Designing a minibinder against an Enterobacteriaceae repressor

How does a small protein grip a surface that offers an exposed strand edge, greasy patches and charged side chains all at once? The strand needs backbone partners, the patches need covering, and any polar group shielded from water needs a hydrogen bond in return. This is the problem posed by our target, a repressor from Enterobacteriaceae.

Target sequence: MENAIARKLDPPEINPVEIESVLLNRLASVGQKSYAEHMGISESTVSRRKAEGYFCNMAKELAFLGIQAAPPEAVLVSRNYLTAVRDSR

Starting minibinder, 92 residues: GEDSEYLVWLTPMVVEDDDGNPVSVLRLRIVQIETGEVRSADLSPSDVPGQPFPSPEDYAQGNLNVRPYTPEDIEEALRAGRDFLEEFLESQ

Modelled complex:
Amino acid sequence: MENAIARKLDPPEINPVEIESVLLNRLASVGQKSYAEHMGISESTVSRRKAEGYFCNMAKELAFLGIQAAPPEAVLVSRNYLTAVRDSR
Amino acid sequence: GEDSEYLVWLTPMVVEDDDGNPVSVLRLRIVQIETGEVRSADLSPSDVPGQPFPSPEDYAQGNLNVRPYTPEDIEEALRAGRDFLEEFLESQ
Repeated sequence: MENAIARKLDPPEINPVEIESVLLNRLASVGQKSYAEHMGISESTVSRRKAEGYFCNMAKELAFLGIQAAPPEAVLVSRNYLTAVRDSR
Repeated sequence: GEDSEYLVWLTPMVVEDDDGNPVSVLRLRIVQIETGEVRSADLSPSDVPGQPFPSPEDYAQGNLNVRPYTPEDIEEALRAGRDFLEEFLESQ
């Protein structure tokens, strides 16, 4: 029977500041107008939400719930790929 | 494929150094998909020259607009963070 303590060395690091950065960068990328139209709100409402910490609070909730946010350019890789990069120059 | 086990990305961030000053970093993040384990390393501009970093002023205003990082940017960051990558792989 394996030692379960050794397999749970580090808890997940879900960082709300990082999640907020992903949210804001994605908002900038898709565009405030497009986002506002999708949500049925004005662009001035989006700007006010950014200033009032709306996305900051959303990121805190996601982090507390253990939800990691990743941007769409994230890459799926194998252990072999990571090993090859570690060993490369 | 079946051997794909990790999700890797870069997040532009502004963090505080030991003196409380804002410092722009690229956070390299690796997630083990089956377990949800997340590990990270913060890279400075000197670690990955030529990659975009956030403006501390823009970050403070919530106006983060950094171009998407390419797979080549991510690979370069993994190489720059080789010590972190080695520690991560040994912990797996």

At the outset, the binder's first strand pairs with target Val75 and Val77, its later helices meet the target helix bearing Leu82 and Arg86, and strand and loop residues face the target helix bearing Glu18 and Asn25. Every structure and outcome here reflects how a prediction model sees the interface, and none is measured at the bench. Each trial makes substitutions in the best binder so far, called the template, and is compared with it.

1. What happens when p.Met13Glu and p.Arg82Leu are made together? Binder Met13 rests on target Val17 and Glu18, while binder Arg82 lies along target Arg86 and hydrogen-bonds to its backbone and that of Ser88. The pair comes out level in the prediction, and the template stays. In a shifted pose, Glu13 bonds to target Ser21 and Leu82 still touches target Arg86, but binder Trp9 loses its bond to target Glu18. Gains and losses may cancel.

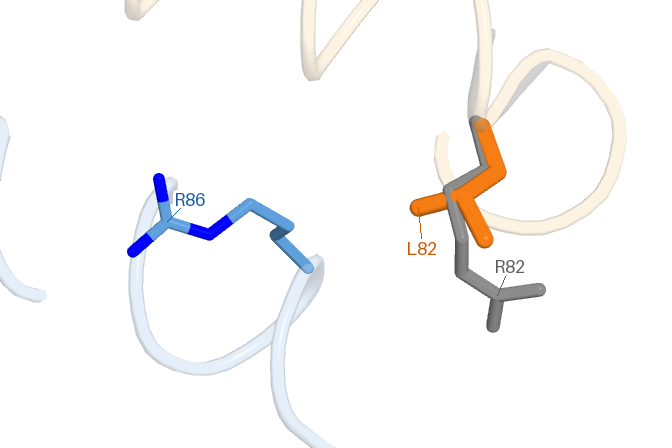
The p.Arg82Leu site by target Arg86, with the old binder laid onto the new pose, the old side chain gray, the new one orange and the target blue. Dashes in these pictures mark polar contacts in a single prediction; the text follows the consensus of the predictions, so the two can differ.

2. Binder Arg29 forms a salt bridge with target Glu18 and bonds to the backbone of target Glu13, so how does p.Arg29Tyr fare? The prediction puts it about even, and it is not kept. The pose shifts, and tyrosine both touches and hydrogen-bonds to Glu18, which suggests that a neutral donor can stand in for the charge here.

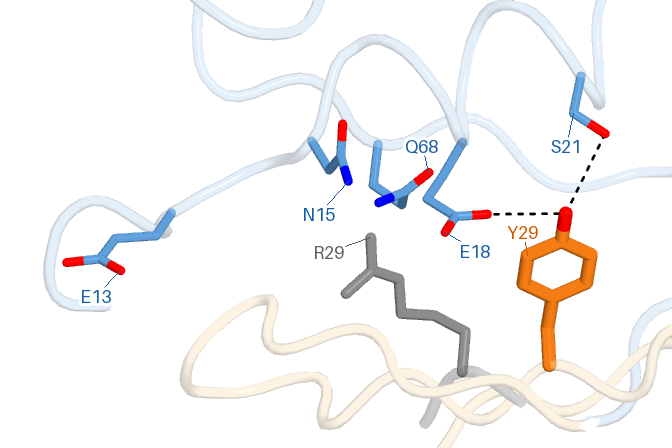
The p.Arg29Tyr substitution among target Glu13, Asn15, Glu18, Ser21 and Gln68.

3. What do you expect from p.Leu64Lys with p.Leu89Ile? The loop leucine at 64 covers target Ser21, Leu24 and Asn25, and the helical one at 89 meets target Arg79, Leu82 and Arg86. The result is a near tie, leaving the template alone. Lys64 finds no lasting partner, Ile89 keeps much of leucine's footprint, and binder Phe88 reaches target Leu82, perhaps offsetting the loss.

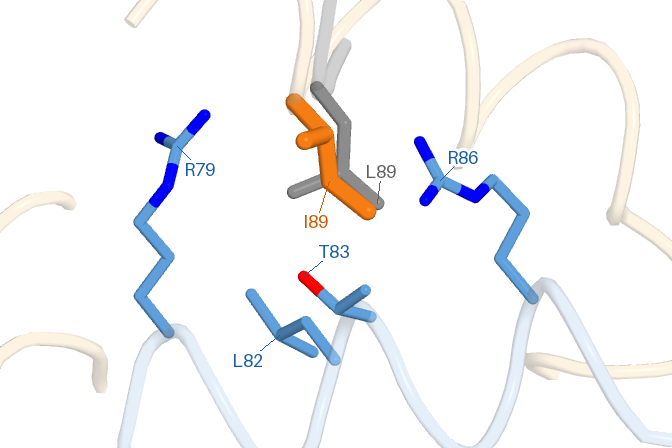
The p.Leu89Ile substitution beside target Arg79, Leu82, Thr83 and Arg86.

4. How does the third helix respond to p.Leu85Phe, where leucine nestles against target Leu82, Val85 and Arg86? It comes out neither ahead nor behind, so leucine stays. The ring retains target Leu82 and Arg86 but not Val85. There seems to be room for a larger hydrophobic group, though no reward for one.

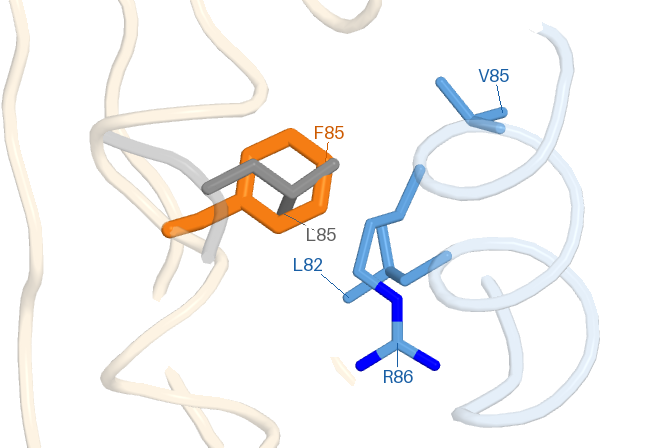
The p.Leu85Phe substitution facing target Leu82, Val85 and Arg86.

5. Where does p.Leu7Glu with p.Arg79Val lead? Leu7, on the binder's first strand, touches target Ala74 and Leu76, and Arg79, on its second helix, bonds to target Ser88. This design falls behind in the prediction and is dropped. Glu7 keeps only Leu76, and Val79 merely grazes target Val85 and Ser88. A carboxylate against a greasy patch is plausibly costly, but either substitution could be responsible.

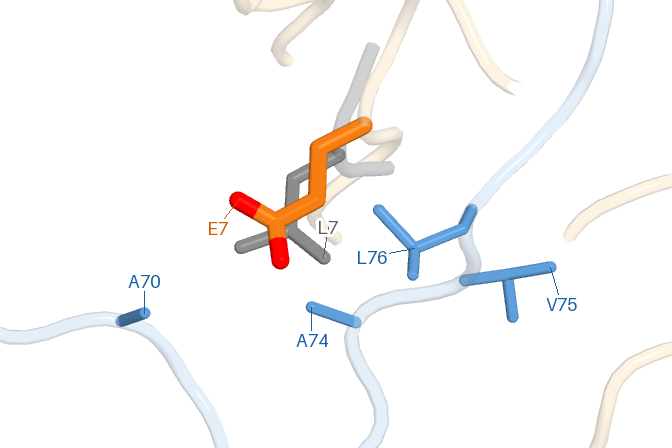
The p.Leu7Glu substitution near target Ala70, Ala74, Val75 and Leu76.

6. And if that same leucine, over target Ala74 and Leu76, undergoes p.Leu7Ile alone? The prediction hardly moves, and the template is unchanged. Isoleucine only brushes target Ala74, Val75 and Leu76, so a snug fit may matter less here than staying nonpolar.

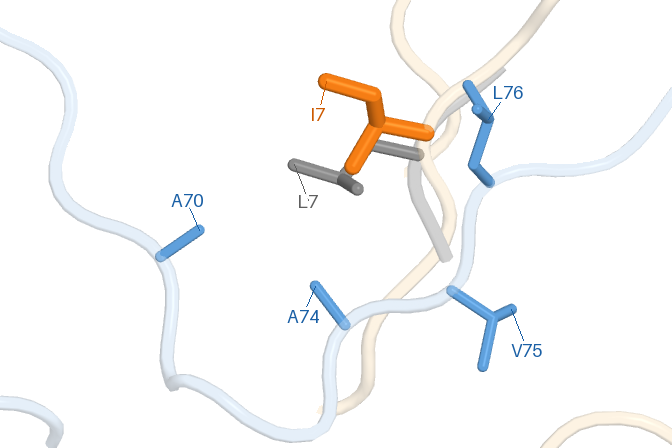
The p.Leu7Ile substitution near target Ala70, Ala74, Val75 and Leu76.

7. What comes of p.Ser4Tyr, in the loop before the first strand, where serine skims target Leu76, Val77 and Ser78? It comes out ahead in the prediction and becomes the template. Tyrosine lies against Leu76 and Val77. Elsewhere, binder Glu5 bonds to the backbone of target Arg79, binder Arg27 pairs with target Glu18, and binder Tyr59 bonds to target Glu20. The gain could stem from the ring or from these wider adjustments.

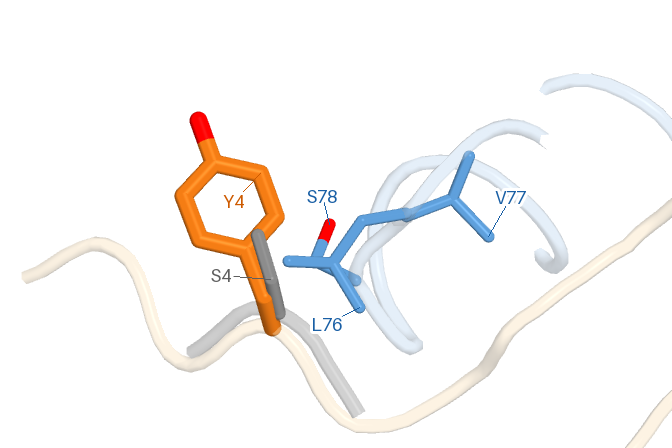
The p.Ser4Tyr substitution alongside target Leu76, Val77 and Ser78.

8. How does a charge reversal, p.Arg82Asp, play out where the binder's arginine bonds to the backbone of target Arg86 and Ser88? The variant comes out behind and is set aside. Asp82 gives up those bonds for a backbone hydrogen bond with target Arg89. Since leucine is tolerated here in trial 1, albeit alongside another substitution, the trouble may be the short acidic side chain more than the missing arginine.

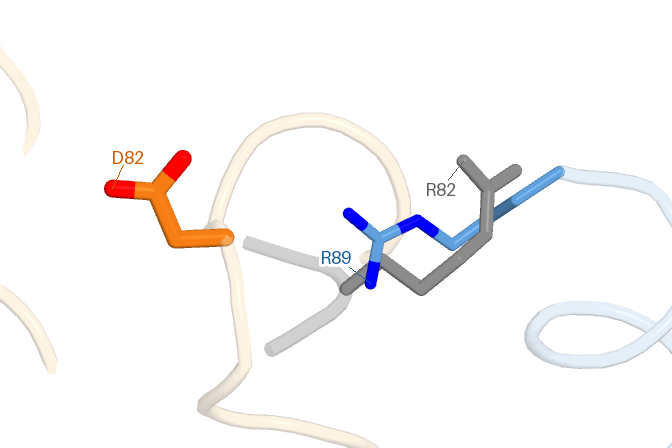
The p.Arg82Asp site by target Arg89, with the old binder laid onto the new pose.

9. Binder Val66 sits in a loop and makes a backbone hydrogen bond with target Asn25, so what does p.Val66Gln do? It lands far behind in the prediction, and valine stays. Glutamine also bonds to Asn25, yet binder Trp9, Tyr59 and Asn63 lose their bonds to target Glu18, Glu20 and Lys50, respectively. Branched valine probably holds the loop in a shape that flexible glutamine does not.

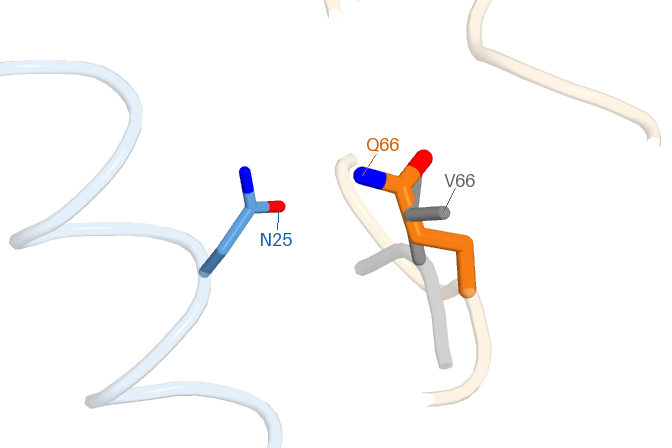
The p.Val66Gln substitution next to target Asn25.

10. What about p.Glu87Asp, at a third-helix position with no lasting target contact? The template comes out ahead of this variant and is retained. Aspartate has no steady partner either, so local contacts do not explain the result. Its lower tendency to form helices is one possible cause.

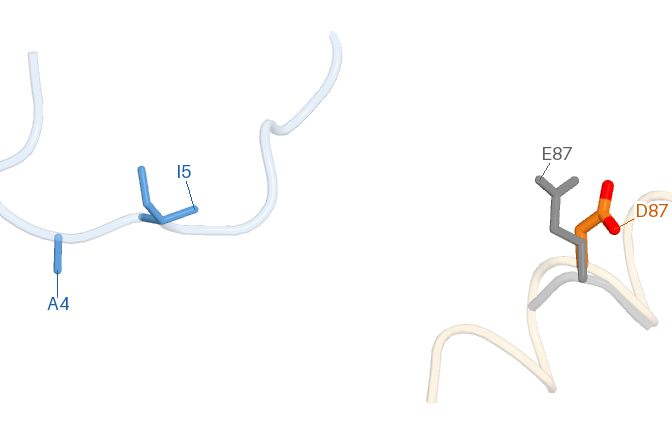
The p.Glu87Asp substitution with target Ala4 and Ile5.

11. Which way do p.Glu5Leu and p.Glu86Arg move things? Binder Glu5 bonds to the backbone of target Val77 and Arg79, and binder Glu86 forms a salt bridge with target Arg86. Together they finish behind and are discarded. Leu5 preserves the strand pairing but loses the Arg79 bond, and the new arginine lies against the target's Arg86. Repulsion between like charges may contribute, though the substitutions are not tested apart.

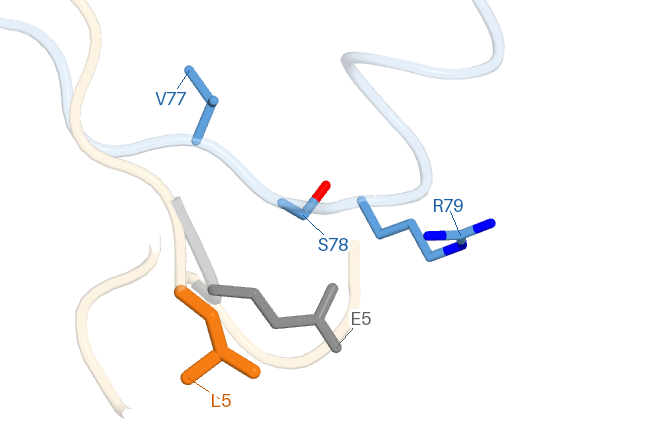
The p.Glu5Leu substitution along target Val77, Ser78 and Arg79.

12. What follows from p.Tyr4Thr with p.Tyr6Ile? Binder Tyr4 covers target Leu76 and Val77, while binder Tyr6 pairs with the Val77 backbone and leans on target Ser78, Arg79 and Leu82. The prediction places the pair behind, so both tyrosines remain. Thr4 makes only glancing contact, whereas Ile6 keeps the pairing and touches target Val77, Arg79 and Leu82. Lost aromatic surface is a reasonable suspect, at either position.

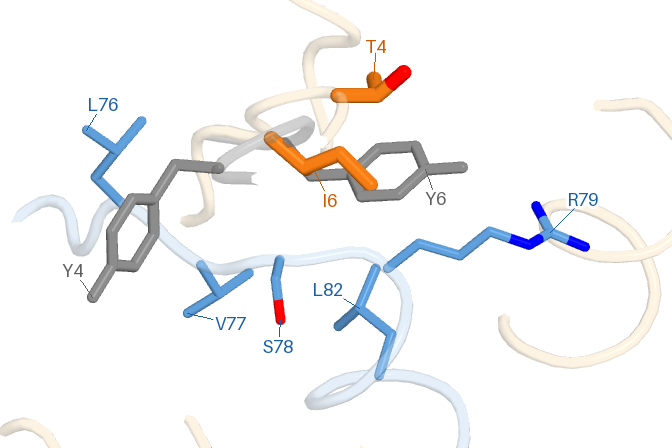
The p.Tyr6Ile and p.Tyr4Thr substitutions with target Leu76, Val77, Ser78, Arg79 and Leu82.

13. How would you call p.Gln61Arg with p.Asn65Ala? Gln61, in the binder's first helix, scarcely reaches target Ala51, and Asn65, in the following loop, rests on target Ala28. This combination comes out ahead, and both substitutions enter the template. Arg61 has no settled partner and Ala65 only brushes target Asn25 and Ala28, so the contacts leave the gain unexplained, and neither substitution can claim it alone.

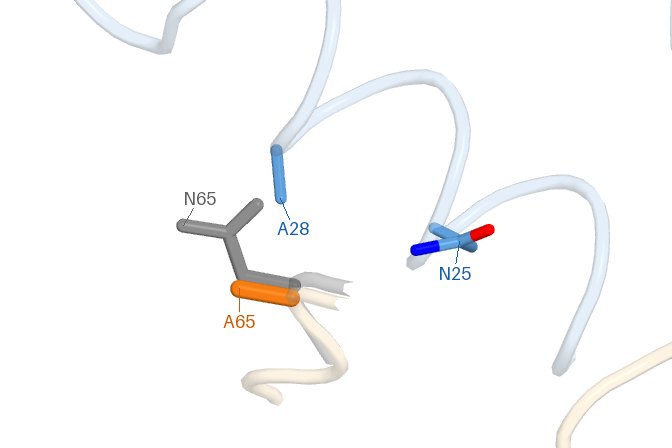
The p.Asn65Ala substitution beside target Asn25 and Ala28.

14. What is the effect of p.Asp47Arg, in a binder loop that just grazes target Ile5? The design drops far behind in the prediction and goes no further. Arginine reaches target Met1, while binder Val66 loses its backbone bond with target Asn25. The aspartate may support the binder's own loop structure, though the contacts do not establish this.

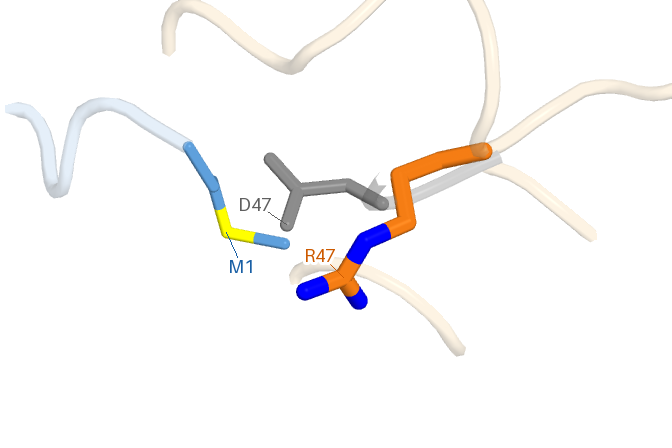
The p.Asp47Arg site by target Met1, with the old binder laid onto the new pose.

15. Binder Gly81, between the second and third helices, also lightly touches target Ile5, so where does p.Gly81Tyr end up? It trails the template by a wide margin, and glycine stays. The ring finds no stable contact, and hydrogen bonds to the target's Lys50, Asn25 and Tyr81 disappear. Glycine allows backbone angles that other residues resist, and this turn probably needs them.

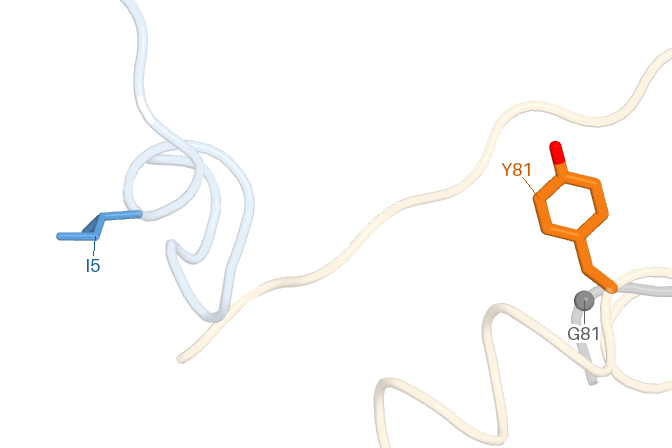
The p.Gly81Tyr substitution with target Ile5.

16. What does p.Tyr6Thr do by itself, given that the tyrosine pairs with target Val77 and lies against target Ser78, Arg79 and Leu82? It comes out behind and is not carried forward. Threonine maintains the pairing and touches Val77 and Leu82, but no longer Ser78 or Arg79. As trial 12 also suggests, the broad ring seems to add something beyond backbone bonding.

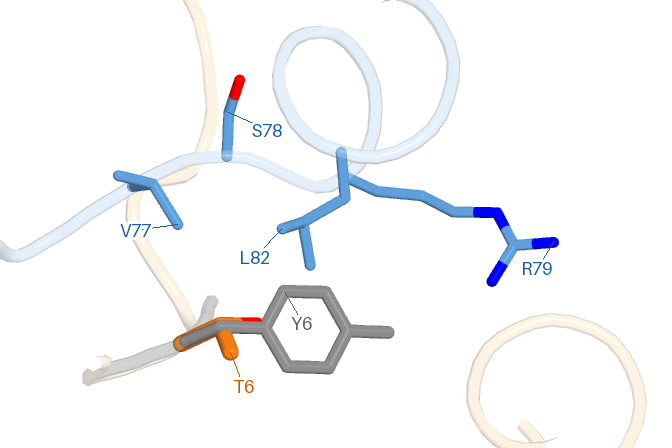
The p.Tyr6Thr substitution among target Val77, Ser78, Arg79 and Leu82.

17. On the second strand, binder Arg29 still touches target Glu18 and forms a salt bridge with it, so what of p.Arg29Ser? The prediction puts serine ahead, making this the template. Ser29 hardly reaches Glu18, but binder Trp9 regains its bond to that glutamate, lost in trial 13, and binder Tyr59 settles against target Glu20. With binder Arg27 available to supply the charge, a small residue may ease crowding in a way that the bulky tyrosine of trial 2 cannot.

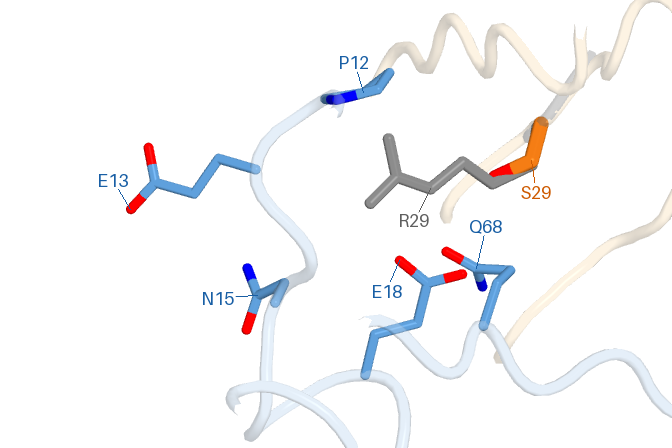
The p.Arg29Ser substitution with target Pro12, Glu13, Asn15, Glu18 and Gln68.

18. What if p.Tyr4Ser restores the original residue, removing the ring from target Leu76 and Val77? The two designs come out about level, and the template keeps tyrosine. Serine only skims target Val77 and Ser78, and binder Glu5 loses its bond to the backbone of target Arg79. The advantage seen in trial 7 apparently depends on the rest of the sequence, which has since changed.

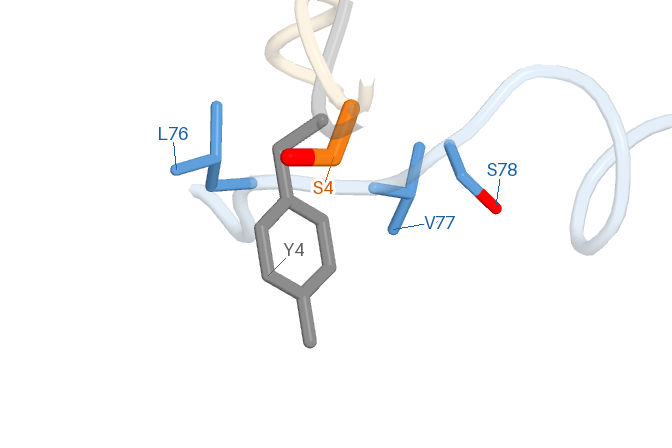
The p.Tyr4Ser substitution alongside target Leu76, Val77 and Ser78.

19. How does p.Trp9Leu fare, when this first-strand tryptophan bonds to target Glu18 and spreads over target Gln68, Ala70, Pro71 and Ala74? Leucine comes out behind in the prediction and is not adopted. It retains Ala70, Pro71 and Ala74 but loses Gln68 and Glu18, and the salt bridge from binder Arg27 goes too. The indole likely suits this spot because it combines a wide nonpolar face with a hydrogen-bond donor.

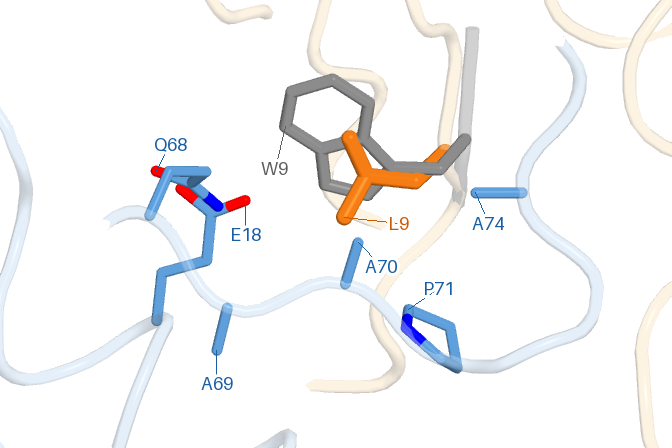
The p.Trp9Leu substitution among target Glu18, Gln68, Ala69, Ala70, Pro71 and Ala74.

The best design overall is that of trial 17. It carries p.Ser4Tyr, p.Arg29Ser, p.Gln61Arg and p.Asn65Ala, and comes out far ahead of the starting binder, with a confidently predicted interface.

Final sequence: GEDYEYLVWLTPMVVEDDDGNPVSVLRLSIVQIETGEVRSADLSPSDVPGQPFPSPEDYARGNLAVRPYTPEDIEEALRAGRDFLEEFLESQ

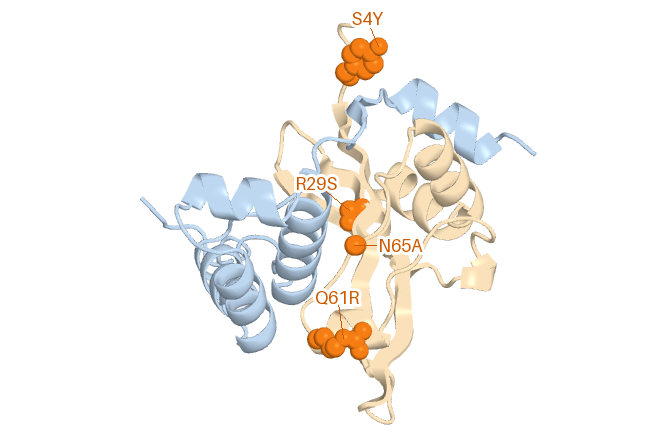
The whole final complex, with the target pale blue, the binder pale orange and the side chains that differ from the start as orange spheres.

So what does this target want from a binder? The predictions favor a strand whose residues 5, 6 and 8 pair with the backbone of target Val75 and Val77, with tyrosine at 6, tryptophan at 9 and probably a nonpolar residue at 7. Tyrosine at 4 helps in one setting and is dispensable in another. Around target Glu18, they favor binder Trp9 and Arg27 as partners, with a small residue at 29. Nonpolar binder residues at 78, 85 and 89 cover target Leu82, with some latitude in shape at the last two, while binder Arg82 bonds to the nearby target backbone.

The predictions also favor keeping binder Asp47, Val66 and Gly81, loop residues whose replacement brings the largest setbacks despite their sparse target contacts, and taking Arg61 and Ala65 as a pair. They disfavor aspartate at binder positions 82 and 87 and smaller side chains in place of the rings at 6 and 9. Less certainly, because each comes with another substitution, they argue against glutamate at 7 and against an arginine facing the target's Arg86.